Mutations in a minibinder against a Poribacteria pentapeptide repeat protein

A loop phenylalanine, flanked by small polar residues and acidic side chains, was the most distinctive residue of the site studied here. The target was a pentapeptide repeat-containing protein from a Poribacteria bacterium, possibly a single domain of it, and the binder was a helical, 90-residue minibinder. All structures and effects on binding came from computer prediction, and none was measured in a laboratory.

Target sequence: MEVNGYAIEPGSNLFAANLSSAELSNAPLRSAILRSASLQGATLEGATLCAADMRQAILTDASFEKAHLAGANMSSSFLYRANLTEADLRDVLLGEAELGEAVLRRADLRGADMRDAKLEGAVLTGATLEDARLEGAVYTDGTQFPIGFDPSQAGMVHA

Starting binder: DDDDDDDDDDELEKIIKKARDIVREELKAKNGDNIKYDEKAVQKIIEEHSDELGLPPEFFNYIVVLVQDKDPEIRKHVLKLLKKERKENQ

Structure prediction before any mutation:
């Protein structure tokens, strides 16, 4: 599979690749290197991104609906308004990620490391947060949590 | 107390402005006064001028966003990513 002149396959080296607005639905990107890449506005519905390195990527407005992101490293990424509805995010690294207004509705975040993530206005209704680490993560009154979740008890900071 | 950070910000803004000017002139030469930002073309121009601009490859996507007429909120956060990438390269 080739998109925007880049090879799209497991383990692809896509460091700093410009994949903005790319059509990557169901793309096979397991263990791909996407550090500092732009996926702004890309469609990655159902894509396989398990264990991908996405540190510091631009992911604004990208759709990861139902994507497989288990164990991916999304630390310090920019996920503003990203759609992560029903994504598999088990054990994902989201430390310091910017998730303002992101939609994580019914996402599976079990074991996710979200320490110091910015969740202003994010929608996590129906998400599964067992064993997720949220110490220092920021929320606002606009942030929507699963029923019964207490952000204060999870060590989050109200902005 | 953050004077060094302020000086770094000024240098980044000068680089971004220089990159923007280069992109605008190259696109004008190609397309005339009706400049339209094609992201692939912008990326190519940034890559071709990267040595002149002092830009390592990990900065390219941030600069591509920052030279275009983008939502100010997007530009603000992408600038933050660029600053973080710069620190990690030190």
């Amino acid at each position: 599979m080739e998109v925007n002149g880049y090879a799209i396959e497991p383990g692809s080296n896509l460091f700093a690749a410009n994949l903005s607005s790319a059509e990557l639905s169901n793309a096979p990107l397991r263990s791909a290197i996407l550090r500092s890449a732009s996926l702004q506005g890309a469609t990655l519905e159902g894509a396989t991104l398990c264990a991908a390195d996405m540190r510091q990527a631009i992911l604004t407005d990208a759709s990861f609906e139902k994507a497989h992101l288990a164990g991916a490293n999304m630390s310090s990424s920019f996920l503003y308004r990203a759609n992560l509805t029903e994504a598999d995010l088990r054990d994902v690294l989201l430390g310091e990620a910017e998730l303002g207004e992101a939609v994580l509705r019914r996402a599976d975040l079990r074991g996710a490391d979200m320490r110091d993530a910015k969740l202003e206005g994010a929608v996590l209704t129906g998400a599964t947060l067992e064993d997720a680490r949220l110490e220092g993560a920021v929320y606002t009154d606009g942030t929507q949590f699963p029923i019964g979740f207490d952000p204060s008890q999870a060590g989050m900071v109200h902005a | 107390d953050d004077d060094d950070d302020d000086d770094d910000d000024d240098e980044l803004e000068k680089i971004i402005k220089k990159a923007r000017d280069i992109v605008r002139e190259e696109l004008k030469a190609k397309n005339g006064d009706n400049i339209k930002y094609d992201e692939k073309a912008v990326q190519k121009i940034i890559e071709e001028h990267s040595d002149e601009l002092g830009l390592p490859p990990e900065f390219f996507n941030y600069i591509v966003v920052l030279v275009q007429d983008k939502d100010p909120e997007i530009r603000k956060h992408v600038l933050k990513l660029l600053k973080k990438e710069r620190k990690e390269n030190q």

That phenylalanine, target F78, initially lay against the binder's fourth helix. The third helix faced target residues including F15, S36 and I58, and the second reached N18 and S20. Each mutant was built from, and compared with, the working design, meaning the best one so far. All mutations were in the binder.

The first mutant, H77->Q, came out behind in the prediction. The histidine, on helix 4, had rested against target F78 and E98 and hydrogen-bonded to the latter. Glutamine can also donate a hydrogen bond, but it has no ring and cannot carry a positive charge. Either difference may have mattered, although the mutant could not be placed reliably on the target.

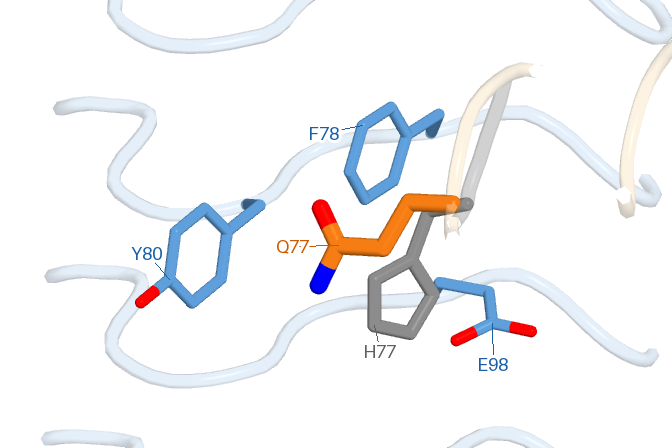
H77->Q is overlaid on the earlier pose near target F78, Y80 and E98, with the old side chain gray, the new one orange and target residues blue. Each close-up shows one of several predicted models, with close polar atoms joined by dashes; the text counts only contacts that most of the models share.

E39->M with Y62->L also fell behind in the prediction. On helix 2, E39 had hydrogen-bonded to target S20. On helix 3, Y62 had lain against target S36 and I58, with hydrogen bonds to S36 and the backbone of Q56. Neither nonpolar replacement could supply such bonds. The binding arrangement became uncertain, and the two effects could not be separated.

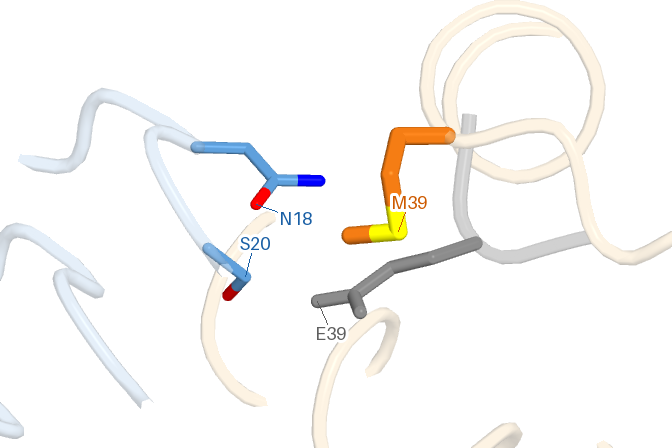
E39->M is shown with target N18 and S20.

K84->H finished behind the working design in the prediction. The lysine, on helix 4, had extended along target Q56 and S76 and formed a salt bridge with E96. Histidine is shorter and mostly neutral, so it probably could not keep that pairing, but no dependable model of the complex emerged to confirm this.

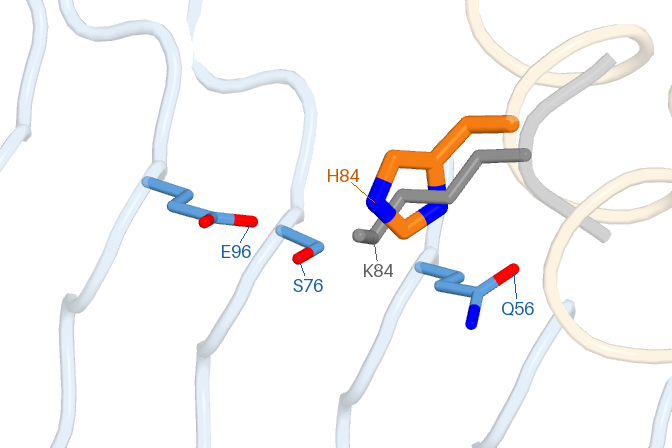
K84->H is shown beside target Q56, S76 and E96.

With Q43->F, the binder came out ahead in the prediction. The glutamine on helix 2 had both touched and hydrogen-bonded to target N18. Phenylalanine kept only the close contact, while binder N61 gained a hydrogen bond to N18. A flat ring may have covered this spot better while leaving the target's amide free for another partner. This mutant became the working design.

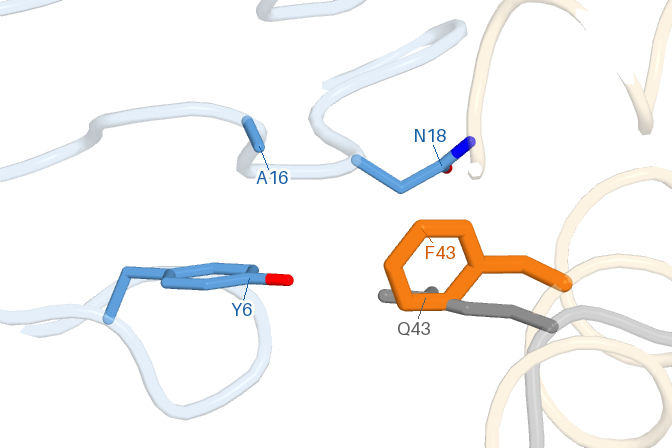
Q43->F is shown with target Y6, A16 and N18.

Combining K40->R and E85->D put the binder behind in the prediction. Arginine on helix 2 made fuller contact with target N4, which lysine had only grazed. On helix 4, however, the shorter aspartate lost the glutamate's salt bridge to target R35 and its hydrogen bonds to S36 and Q56. Binder Y62 also let go of target S36, and binder I74 of target Y80. These losses plausibly outweighed the added contact.

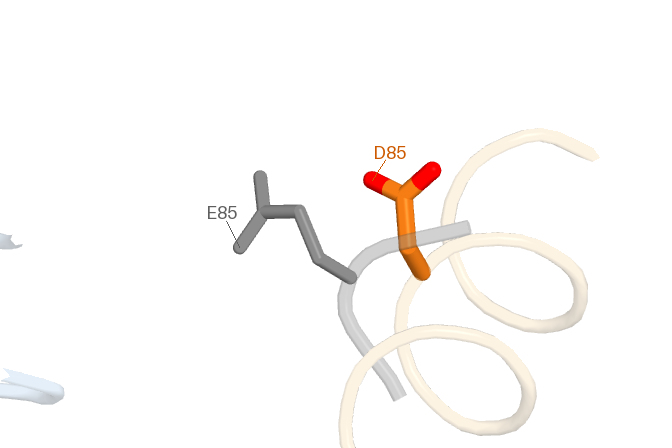
E85->D is shown with the old binder overlaid on the new pose, and no target residue is near enough to be drawn.

The triple mutant F43->Y, E58->V and K80->D came out far behind in the prediction and could not be positioned with confidence. F43 had covered target N18, E58 on helix 3 had leaned on target F15, and K80 on helix 4 had paired with target E98. Aspartate at 80 would bring like charges together, a plausible cause, though the added hydroxyl at 43 and the short, branched valine could have contributed.

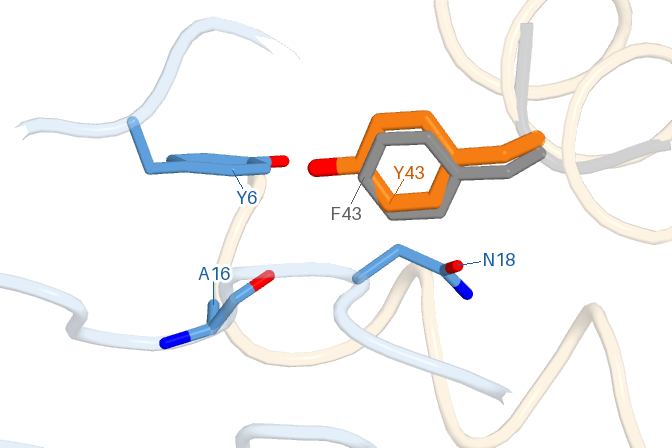
F43->Y is overlaid on the earlier pose near target Y6, A16 and N18.

E39->D, E58->L and E85->I together landed behind in the prediction. Aspartate kept the hydrogen bond that E39 now made to target Q40 and added one to S20, and leucine preserved the contact with target F15. Isoleucine touched target Q56 but gave up the glutamate's polar bonds to R35, S36 and Q56. Elsewhere, binder N61 parted from target N18 and binder K80 lost its bridge to target E98. The weakening was spread too widely to assign to one mutation.

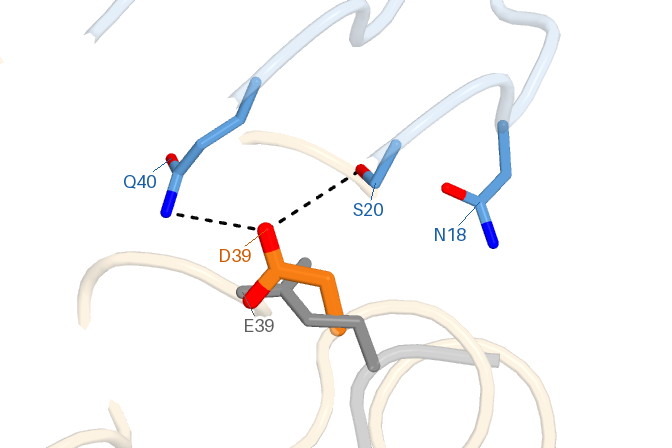
E39->D is shown with target N18, S20 and Q40.

For N61->W, Y62->S and L81->W, the prediction placed the mutant far behind. N61, on helix 3, had hydrogen-bonded to the target backbone at A16, A17 and S36 and to N18, an arrangement that bulky tryptophan was unlikely to reproduce. Serine removed the ring that had lain on target I58. L81, on helix 4, had only skimmed the surface around target S76 and F78. No trustworthy complex was obtained, so crowding and lost bonds remained inferences.

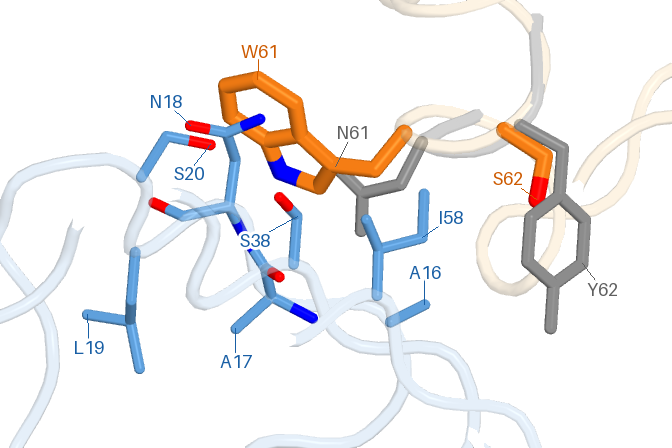
N61->W and Y62->S are overlaid on the earlier pose near target A16 to S20, S38 and I58.

A mutant carrying K40->L, F43->I and E58->L likewise ended far behind in the prediction, with its placement unresolved. K40 had scarcely reached target N4, while F43 had rested on N18 and E58 on F15. Leucine at 58 had been compatible with the F15 contact earlier, which cast some suspicion on the helix 2 mutations, particularly the loss of the flat ring. The earlier contacts did not explain so large a decline.

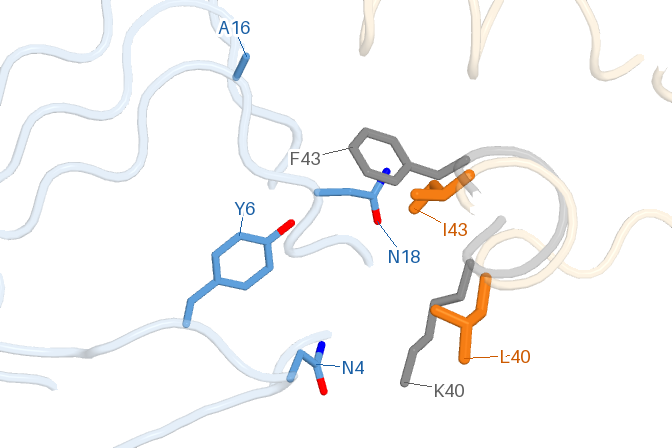
F43->I and K40->L are overlaid on the earlier pose near target N4, Y6, A16 and N18.

H77->R with L81->R moved ahead in the prediction. R77 exchanged the histidine's contact with target F78 and hydrogen bond to E98 for salt bridges with E98 and E120. Where leucine had made only glancing contact, binder R81 lay along target S76 and F78, hydrogen-bonded to the backbone of S76 and E96, and paired with E98. Long, positive side chains appeared to suit this acidic patch, although neither mutation was tested alone.

Other contacts shifted as well. Binder Y62 left target S36 for F78, binder V65 met target I58, and binder D71 formed a salt bridge with the target's own R81, while binder N61 sat less closely against target N18. Both arginines were carried forward.

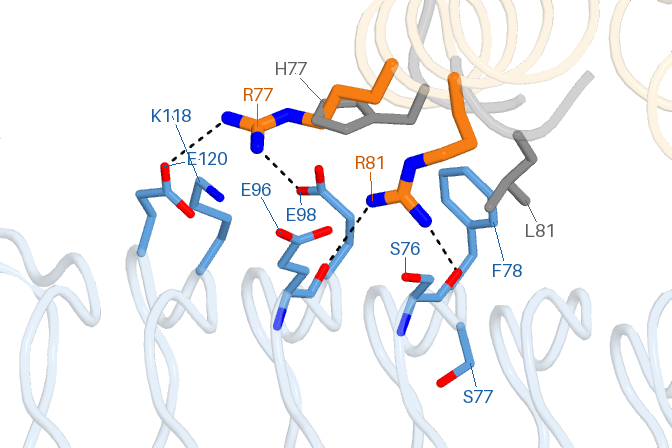
L81->R and H77->R are shown with target S76, S77, F78, E96, E98, K118 and E120.

The combination of N31->Y, K40->N and E85->M also came out ahead in the prediction. Position 31, on helix 1, had no persistent target contact before or after. N40 traded the lysine's contact with target N4 for a hydrogen bond to N18, as binder N61 lost its own bond to that residue. Methionine still touched target Q56 without the glutamate's hydrogen bond, and binder Y62 bonded to the Q56 backbone. The glutamate's bridge to target R35 had already gone, perhaps making it easier to replace. All three mutations entered the working design, with their separate contributions unknown.

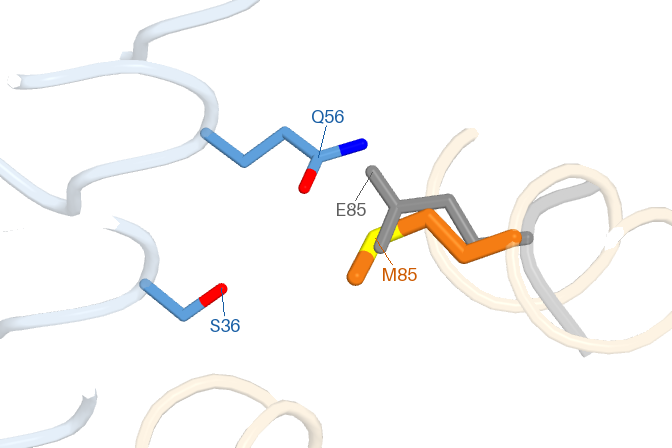
E85->M is shown with target S36 and Q56.

E73->F with L79->F came out about level in the prediction. Neither of these helix 4 positions had been in lasting contact with the target. F73 now reached target Y80, whereas F79 remained uninvolved. The added aromatic contact brought no evident net benefit, and the mutations were not kept.

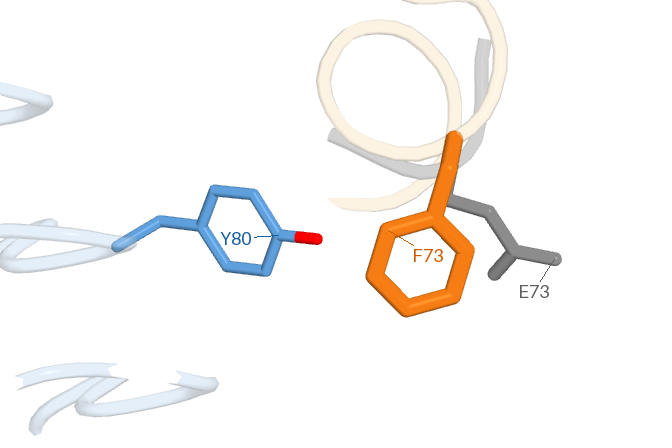
E73->F is shown next to target Y80.

Y62->L with R77->L dropped behind in the prediction. L62 still touched target I58 and F78 but lacked the tyrosine's hydrogen bond to the Q56 backbone. L77 stayed against target E98 but could not form the salt bridges to E98 and E120. Because the close contacts survived, the lost polar interactions were the likelier cause, though the share of each position was unclear.

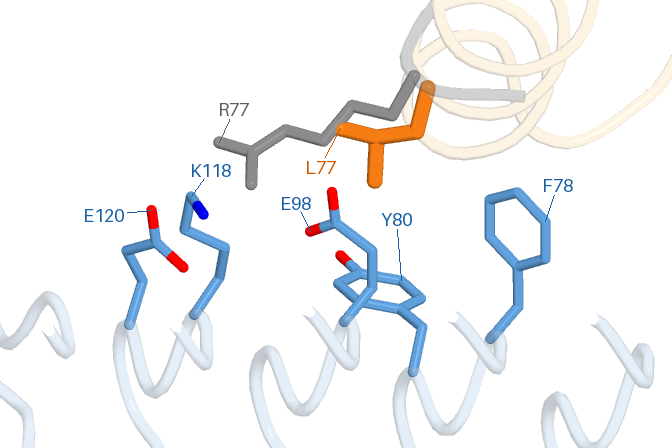
R77->L is shown with target F78, Y80, E98, K118 and E120.

Introducing E58->N, Y62->W and M85->H left the binder far behind in the prediction, without a credible docked structure. E58 had contacted target F15 and M85 target Q56, and both replacements were shorter. Tryptophan lacked the tyrosine hydroxyl and may have fitted poorly against target I58 and F78. Every replacement of Y62 had occurred in a mutant that fell behind, but always alongside other mutations.

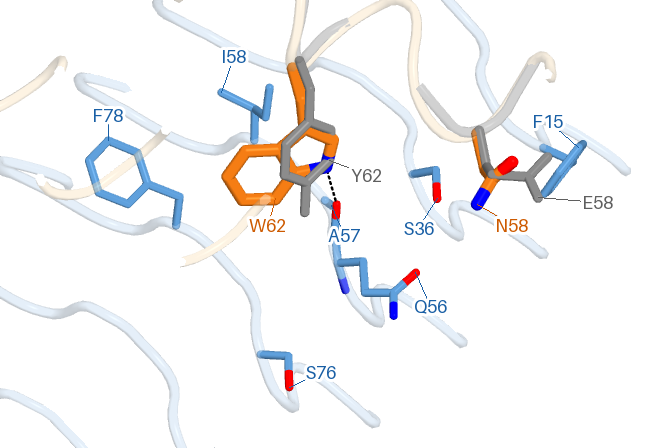
Y62->W and E58->N are shown with target F15, S36, Q56, A57, I58, S76 and F78.

On its own, E73->F finished roughly even with the working design in the prediction. The ring again met target Y80, where glutamate had made no sustained contact, and binder E39 gained a hydrogen bond to target S20. The contacts did not explain the lack of benefit, and the mutation was not adopted.

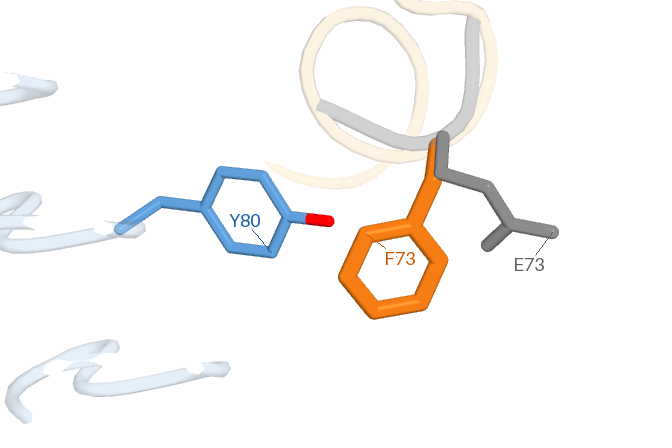
E73->F is shown beside target Y80.

The best design overall therefore carried N31->Y, K40->N, Q43->F, H77->R, L81->R and E85->M. It came out far ahead of the starting binder in the prediction, with a confidently modelled interface.

Final binder: DDDDDDDDDDELEKIIKKARDIVREELKAKYGDNIKYDENAVFKIIEEHSDELGLPPEFFNYIVVLVQDKDPEIRKRVLKRLKKMRKENQ

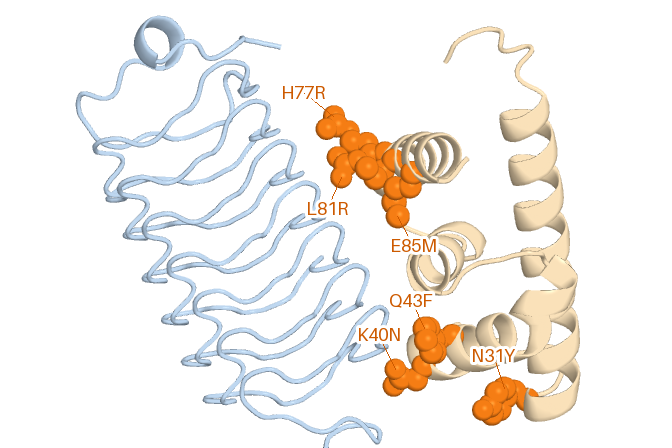
The final complex is shown with the target pale blue, the binder pale orange and the side chains that differ from the start as orange spheres.

The predictions favored long, positive side chains facing target E96, E98 and E120, supplied by binder R77, R81 and K84. Beside that patch, they favored nonpolar cover for target I58 and F78 from binder Y62, V65 and V78, with the tyrosine also bonding to the Q56 backbone and M85 resting on Q56. At the other end, they favored a small amide at 61 to bond to the target backbone, and a phenylalanine at 43 against target N18, with N40 as a hydrogen-bonding partner. Only the benefit of F43 was shown in isolation.

The predictions argued against short, neutral or acidic replacements facing the glutamates and, less certainly, against tryptophan at 61 or 62 or any loss of the tyrosine. An extra ring against target Y80 offered no predicted advantage.